Mutating a minibinder against a gene transfer agent family protein

The target is a gene transfer agent family protein from Sphingomonadaceae.

Target sequence: MQTHLTLDWADGSYDFRLTWSGCAEIERKCNAGIQAVYERVMLAGASTVDVVEIIRQGLLGGKTGLVDEQPVEVKPATANALIARYVTGEDAPPFADSWNVAKAILHTFMVGHEAAQKKRVAEDDLETNGSTPPRSSPTAP

Starting binder sequence: SDELAYRFASNLIDIAVQFGFSKDFAESIIEFLKRRGLSPDSMLKAVEEIEKKAKKDGDKKKEKEAKKFKKLVKKFAKNQ

Co-folded model of the target and the binder:
Amino acid sequence: MQTHLTLDWADGSYDFRLTWSGCAEIERKCNAGIQAVYERVMLAGASTVDVVEIIRQGLLGGKTGLVDEQPVEVKPATANALIARYVTGEDAPPFADSWNVAKAILHTFMVGHEAAQKKRVAEDDLETNGSTPPRSSPTAP
Amino acid sequence: SDELAYRFASNLIDIAVQFGFSKDFAESIIEFLKRRGLSPDSMLKAVEEIEKKAKKDGDKKKEKEAKKFKKLVKKFAKNQ
Repeated sequence: MQTHLTLDWADGSYDFRLTWSGCAEIERKCNAGIQAVYERVMLAGASTVDVVEIIRQGLLGGKTGLVDEQPVEVKPATANALIARYVTGEDAPPFADSWNVAKAILHTFMVGHEAAQKKRVAEDDLETNGSTPPRSSPTAP
Repeated sequence: SDELAYRFASNLIDIAVQFGFSKDFAESIIEFLKRRGLSPDSMLKAVEEIEKKAKKDGDKKKEKEAKKFKKLVKKFAKNQ
């Protein structure tokens, strides 16, 4: 069960994970429920606020990265600096690249919650398939 | 609708191919799309379009990932 995503991004490799508190912050900033945000990001085109906030909350929920083979902790100031440089800055990669990152983060969250809900309904503890990443939370978030 | 499901699938498969998702995560995507009503044939069409564009663009890494995803779709189709 996938509850987080590790991507080569920015200046290293980062863990991305949406917690429920991160999801709530996305909903507040985007003025839309998480399902509506997901659908517009995947289908109708995201706003810049959508993309930025999904990445910020993904970084904060993921908490860690690897830069020059050194572990780093992603604190709020670190997340904001990464966003300023690699998403919104004048020298940032094209917005479409950030949009694709946001899609991946949201999808991982949506799939993780669907799988956890199905597992609970099935009431079968051994249905866990071993696809859970290094995170220890098989039931999301 | 079938058209919405196809657009969703195309975007999702593109992300899986672009970022080189693991076999297990890619399989979870295929199952997710099946539950949203997308046929294996439609998934195959979507990944073949992505592979074709990656080849045209000279993006060999993405082309390789598209071929890997295509194999997973074909395996899934054979199992049901």

All structures and binding effects described here are predicted by computation, and none has been measured at the bench.

Trial 1. Q18I in the binder, compared with the starting design, is predicted to produce far looser binding. Q18 sits on the binder's first helix and has no lasting contact with the target, yet the variant can no longer be placed reliably. Isoleucine cannot hydrogen bond through its side chain and suits a helix less well, but the contacts do not explain so large a loss. We keep the starting design.

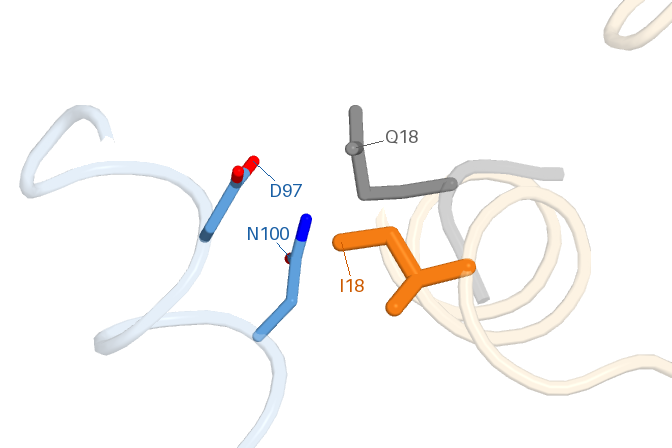
Q18I near target D97 and N100, with the old side chain in gray, the new one in orange and the target's residues in blue. Dashes in these pictures mark polar contacts in a single prediction; some don't hold up in repeat predictions, and the text doesn't count them.

Trial 2. L12E+D24R is evaluated for its effect on binding, and the computed call is strongly unfavorable. Binder L12, on helix 1, lies against target M42 and H107, while D24, on helix 2, has no regular partner on the target. The variant finds no convincing binding mode and is dropped. A carboxylate pushed against methionine is the likely culprit, although the mutations are not tested separately.

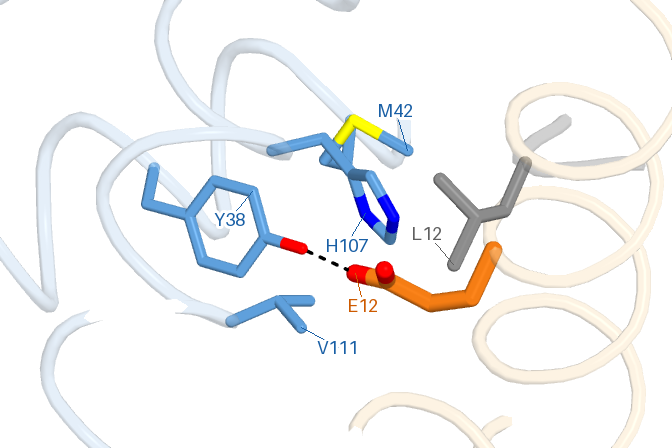
L12E among target Y38, M42, H107 and V111.

Trial 3. Here it is R7K+F21Y under evaluation, and the result is predicted to be a looser binder than the starting design. Binder R7, on helix 1, rests on target L43 and hydrogen bonds to its backbone, whereas lysine only grazes it. In the binder's loop, F21 leans on target L5, and tyrosine loses that contact. The binder also shifts: its N11 and Q18 gain hydrogen bonds to target K103 and N100, but its L12 leaves target M42. The polar gains apparently fail to cover the losses, and neither mutation is kept.

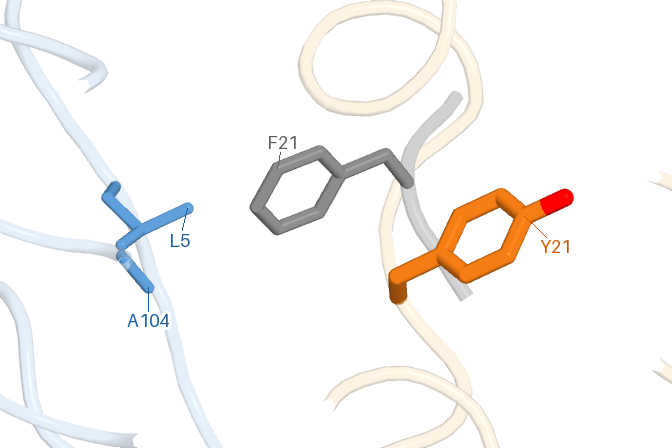
F21Y beside target L5 and A104.

Trial 4. The model says L12I+F25L greatly weakens the interface. In the starting design, binder L12 meets target M42 and H107, and binder F25 reaches from helix 2 across target Q2, L5, H107 and T108. Both replacements are hydrophobic, yet the complex loses its defined arrangement. Shape therefore seems to matter at one or both positions, and the pair is set aside.

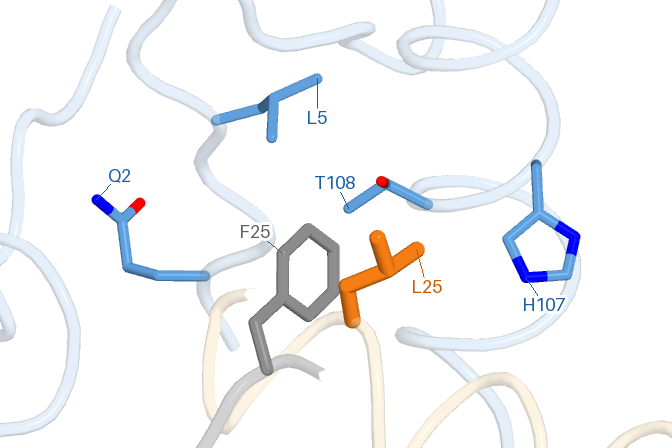
F25L with target Q2, L5, H107 and T108.

Trial 5. A note on E31D: predicted binding goes down. E31, on binder helix 2, holds no persistent contact with the target, and with aspartate the binder's placement becomes uncertain. Aspartate keeps the charge but is shorter and a poorer helix former, which may matter here, though the contacts offer no explanation. E31 stays.

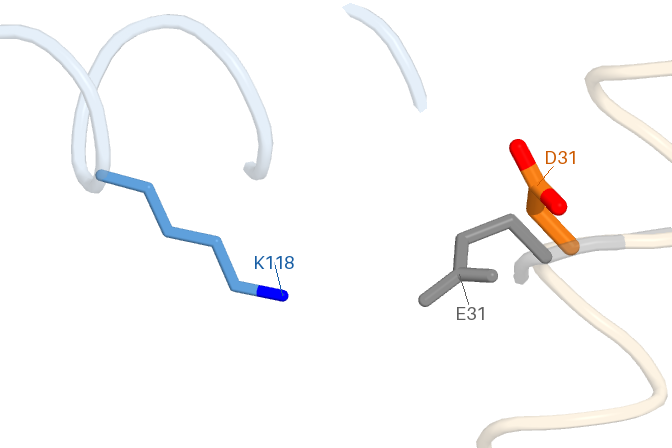
E31D near target K118.

Trial 6. The R7P variant is predicted to bind much less avidly than the starting design. It gives up the arginine that rests on target L43 and bonds to its backbone, and no dependable complex emerges. Proline also lacks the amide hydrogen that a helix needs, so it probably distorts binder helix 1 as well. It is not carried forward.

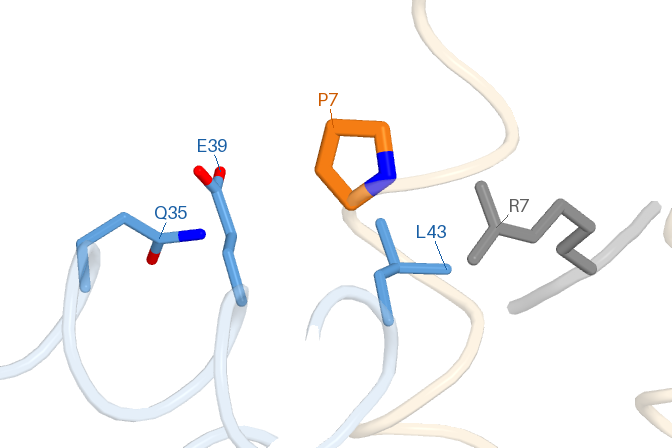
R7P, laid onto the earlier design's pose, with target Q35, E39 and L43.

Trial 7. F19M, set against the starting design, gives far looser binding in the model. The ring of binder F19, at the end of helix 1, nestles among target L7, N100, V101 and A104, spanning a strand and a helix. With methionine, the binder has no well-defined position on the target. A flexible chain presumably fills this site less well than a broad, rigid ring, and we retain F19.

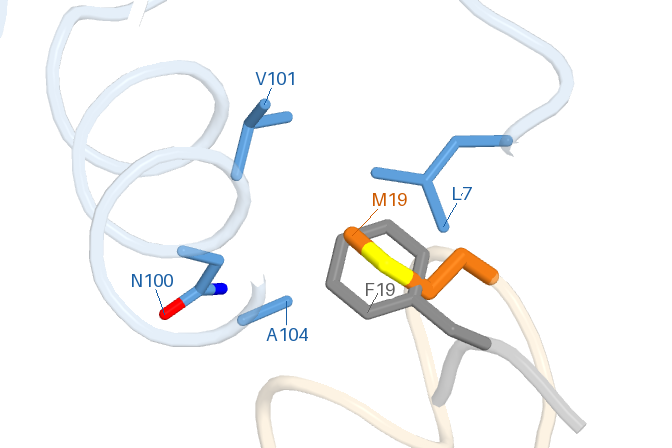
F19M among target L7, N100, V101 and A104.

Trial 8. A26I is evaluated next, and the predicted effect on binding is strongly favorable. Neither alanine nor isoleucine at this position on binder helix 2 makes a sustained contact with the target. The binder does settle differently, and its I15 gains a contact with target N100. The effect looks indirect, perhaps because the larger side chain adjusts the binder's internal packing. The A26I variant becomes the best design so far.

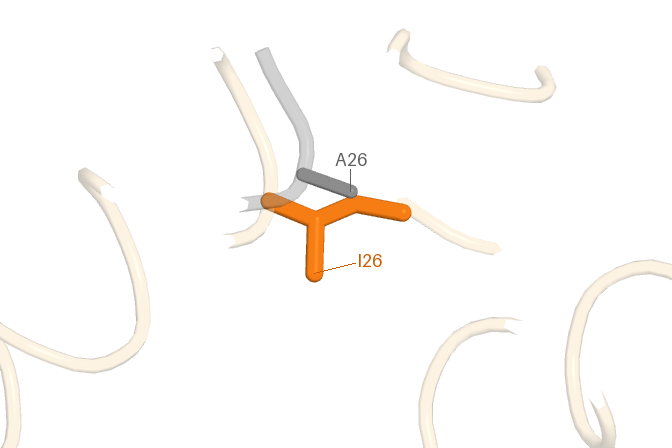
A26I, with no target residue close enough to be drawn.

Trial 9. Now it is F8I being evaluated, and the modelled binder holds the target far more loosely than the best design so far. F8, on binder helix 1, covers a hydrophobic patch formed by target Y38, M42 and L43. The isoleucine variant cannot be positioned with any certainty. Its shorter side chain, branched next to the backbone, may fit this patch poorly, and it is discarded.

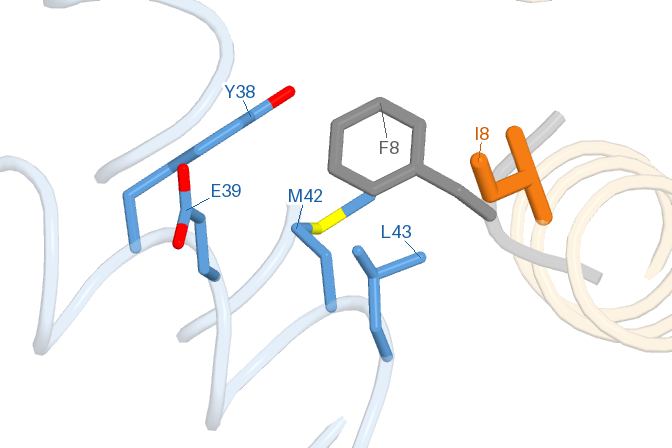
F8I facing target Y38, E39, M42 and L43.

Trial 10. According to the model, L4K weakens the interface severely. L4, early in binder helix 1, only brushes target L43, yet lysine leaves the binding mode unresolved. So light a contact hardly explains the loss, although a charge may be unwelcome beside the hydrophobic patch or may unsettle the binder's own fold. L4 is retained.

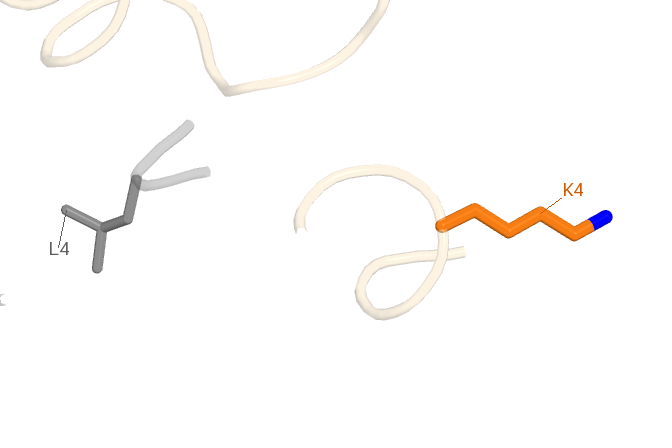
L4K, laid onto the earlier design's pose, with no target residue near enough to be drawn.

Trial 11. With R7H+S28V, predicted binding falls steeply. Binder R7 donates a hydrogen bond to the backbone of target L43, while S28, on helix 2, has no consistent partner in this design. The variant yields no trustworthy complex. Histidine may be too short to make arginine's bond, but valine could share the blame, and both are dropped.

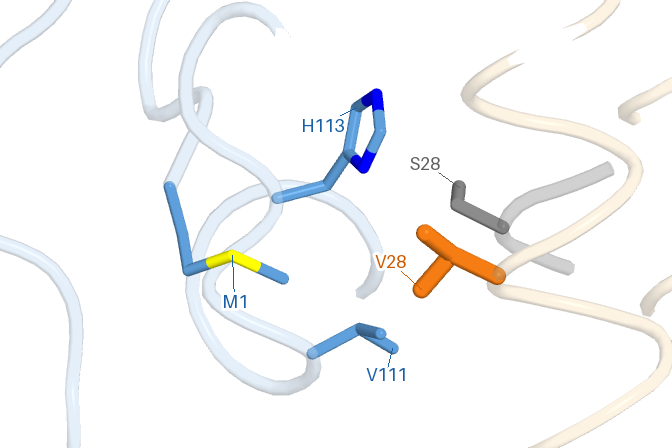
S28V near target M1, V111 and H113.

Trial 12. The I29T variant is expected to bind much more avidly than the best design so far. I29, on binder helix 2, makes only glancing contact with target H107 at this stage, whereas threonine hydrogen bonds to it. Binder F21 also comes to rest against H107, and binder F25 reaches target V111. Threonine keeps a branched shape while offering the imidazole a polar partner, which plausibly helps seat the surrounding rings. The best design so far is now A26I+I29T.

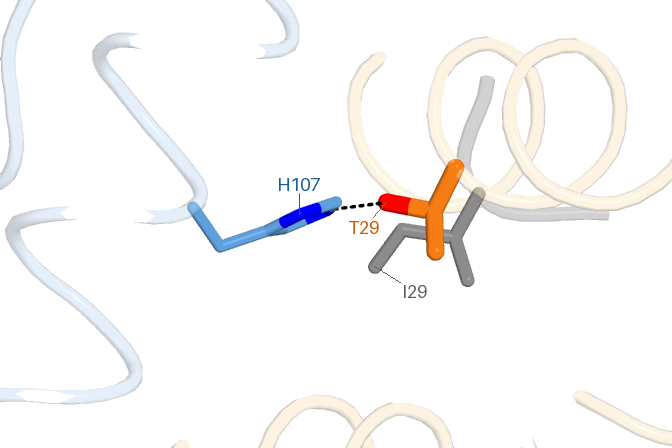
I29T beside target H107.

Trial 13. R7A, compared with the best design so far, produces looser binding in the prediction. In this background binder R7 lies against target L43, which alanine scarcely reaches. Binder N11 picks up a hydrogen bond to target K103, and binder E31 a salt bridge to target K118, but binder I15 and F21 lose their contacts with target N100 and H107. As in trial 3, new polar contacts do not seem to repay lost packing. We keep the arginine.

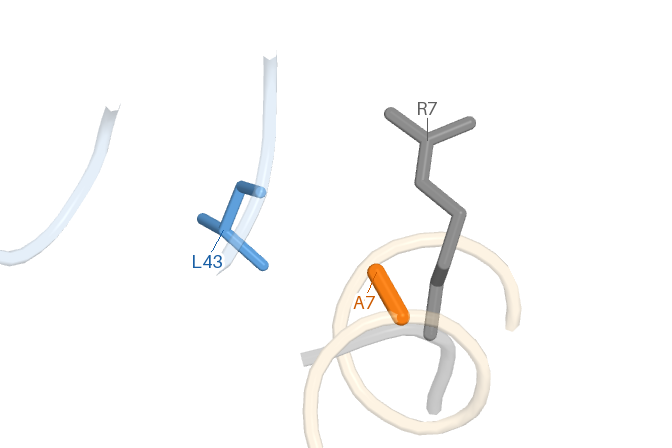
R7A next to target L43.

Trial 14. L4K+F25L is assessed for binding, and the computed verdict is strongly unfavorable. Binder L4 skims target L43, and binder F25 now spreads over target Q2, H107, T108 and V111. With both replaced, the binder has no clear seat, and the pair is rejected. L4K alone is very damaging in trial 10, so it could account for this result, and we learn little about F25L.

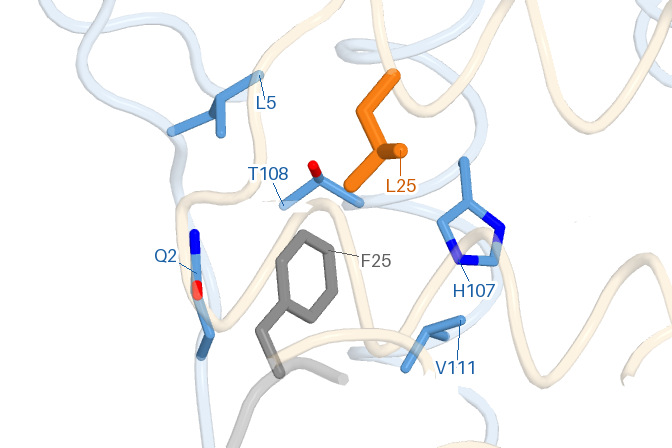
F25L, laid onto the earlier design's pose, with target Q2, L5, H107, T108 and V111.

Trial 15. This time it is R7I, and the result is predicted to be a looser binder than the best design so far. Isoleucine preserves the contact with target L43, but the rest of the interface changes much as it does with alanine. Binder N11 and E31 gain polar links to target K103 and K118, while binder I15 and F21 part from target N100 and H107. Touching L43 is apparently not enough, and arginine's length or charged tip may help orient the helix. R7 stays.

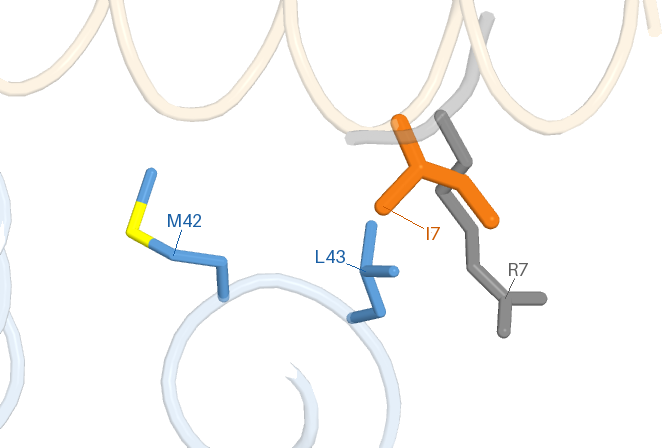
R7I with target M42 and L43.

Trial 16. The model says F8L+F25L strengthens the interface. Binder F8 contacts target Y38, E39, M42 and L43, and leucine keeps only M42. Binder F25 contacts target Q2, H107, T108 and V111, and leucine keeps only T108. Meanwhile binder N11 settles against target M42 and K103 and hydrogen bonds to the lysine. The smaller side chains may let the helices sit more comfortably, though neither mutation can be credited alone. Both join A26I+I29T in the best design so far.

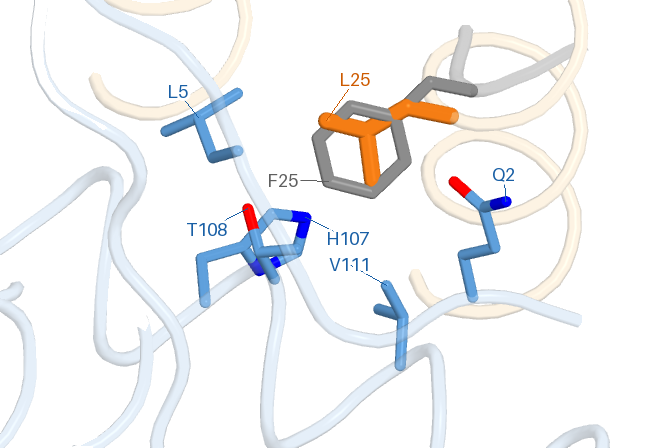
F25L among target Q2, L5, H107, T108 and V111.

Trial 17. A note on L25Y: predicted binding drops sharply. Binder L25 rests on target T108, and tyrosine adds both a hydrogen bond to that residue and a contact with target H107. Elsewhere, binder L4 and L8 gain target L43, and binder F32 gains target M110. However, binder L8 and N11 lose their packing against target M42, and binder F21 leaves target L5. The bulky phenol may make its own contacts at the expense of more valuable ones, and L25 is kept.

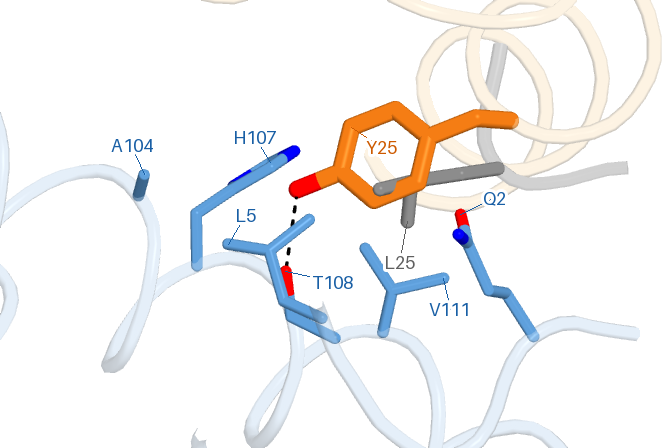
L25Y with target Q2, L5, A104, H107, T108 and V111.

The best design overall comes from trial 16 and carries F8L+F25L+A26I+I29T. It is predicted to bind far better than the starting design, and its interface is modelled with confidence.

Final binder sequence: SDELAYRLASNLIDIAVQFGFSKDLIESTIEFLKRRGLSPDSMLKAVEEIEKKAKKDGDKKKEKEAKKFKKLVKKFAKNQ

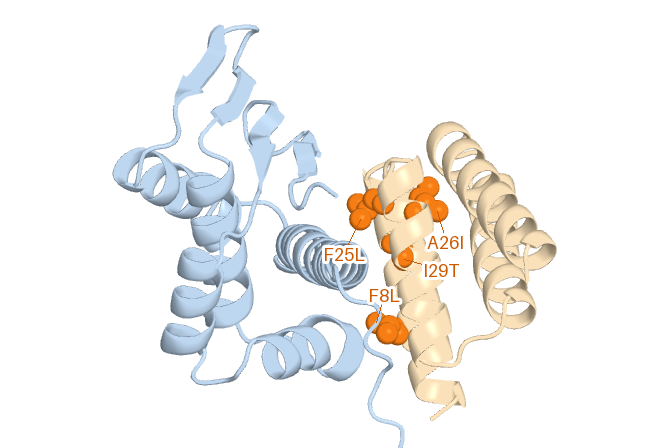
The whole final complex, with the target in pale blue, the binder in pale orange and the side chains that differ from the start as orange spheres.

For this target, the predictions favor a closely fitted hydrophobic face with a few well-placed polar groups. On binder helix 1, L8 and L12 cover target M42, I15 lies against target K103 and A104, and F19 supplies an aromatic ring among target L7, N100, V101 and A104. Binder F21 spans target L5, A104 and H107 from the loop. On helix 2, binder L25 meets target T108, and binder F32 covers target Y38, H107, V111 and E114. Leucines at binder positions 8 and 25 are favored as a pair, and isoleucine is preferred to alanine at 26, apparently for indirect reasons.

Among the polar positions, the best supported choices are threonine at binder 29, bonding to target H107, and arginine at binder 7, reaching the backbone of target L43. The final model also has binder N11 bonding to target K103 and the M42 backbone, and binder Q18 bonding to target N100. Binder R35 and R36 form salt bridges with target E114, though no trial tests them.

The predictions argue against replacing binder R7, putting lysine at 4, isoleucine at 8 or 18, methionine at 19 or tyrosine at 25, and shortening E31 to aspartate. Changes to binder L12 and F21 also fare poorly, but are seen only alongside other mutations. An extra hydrogen bond or salt bridge is not favored in itself, since several variants gain one while disturbing the packing around target M42 or H107, and are predicted to bind less well.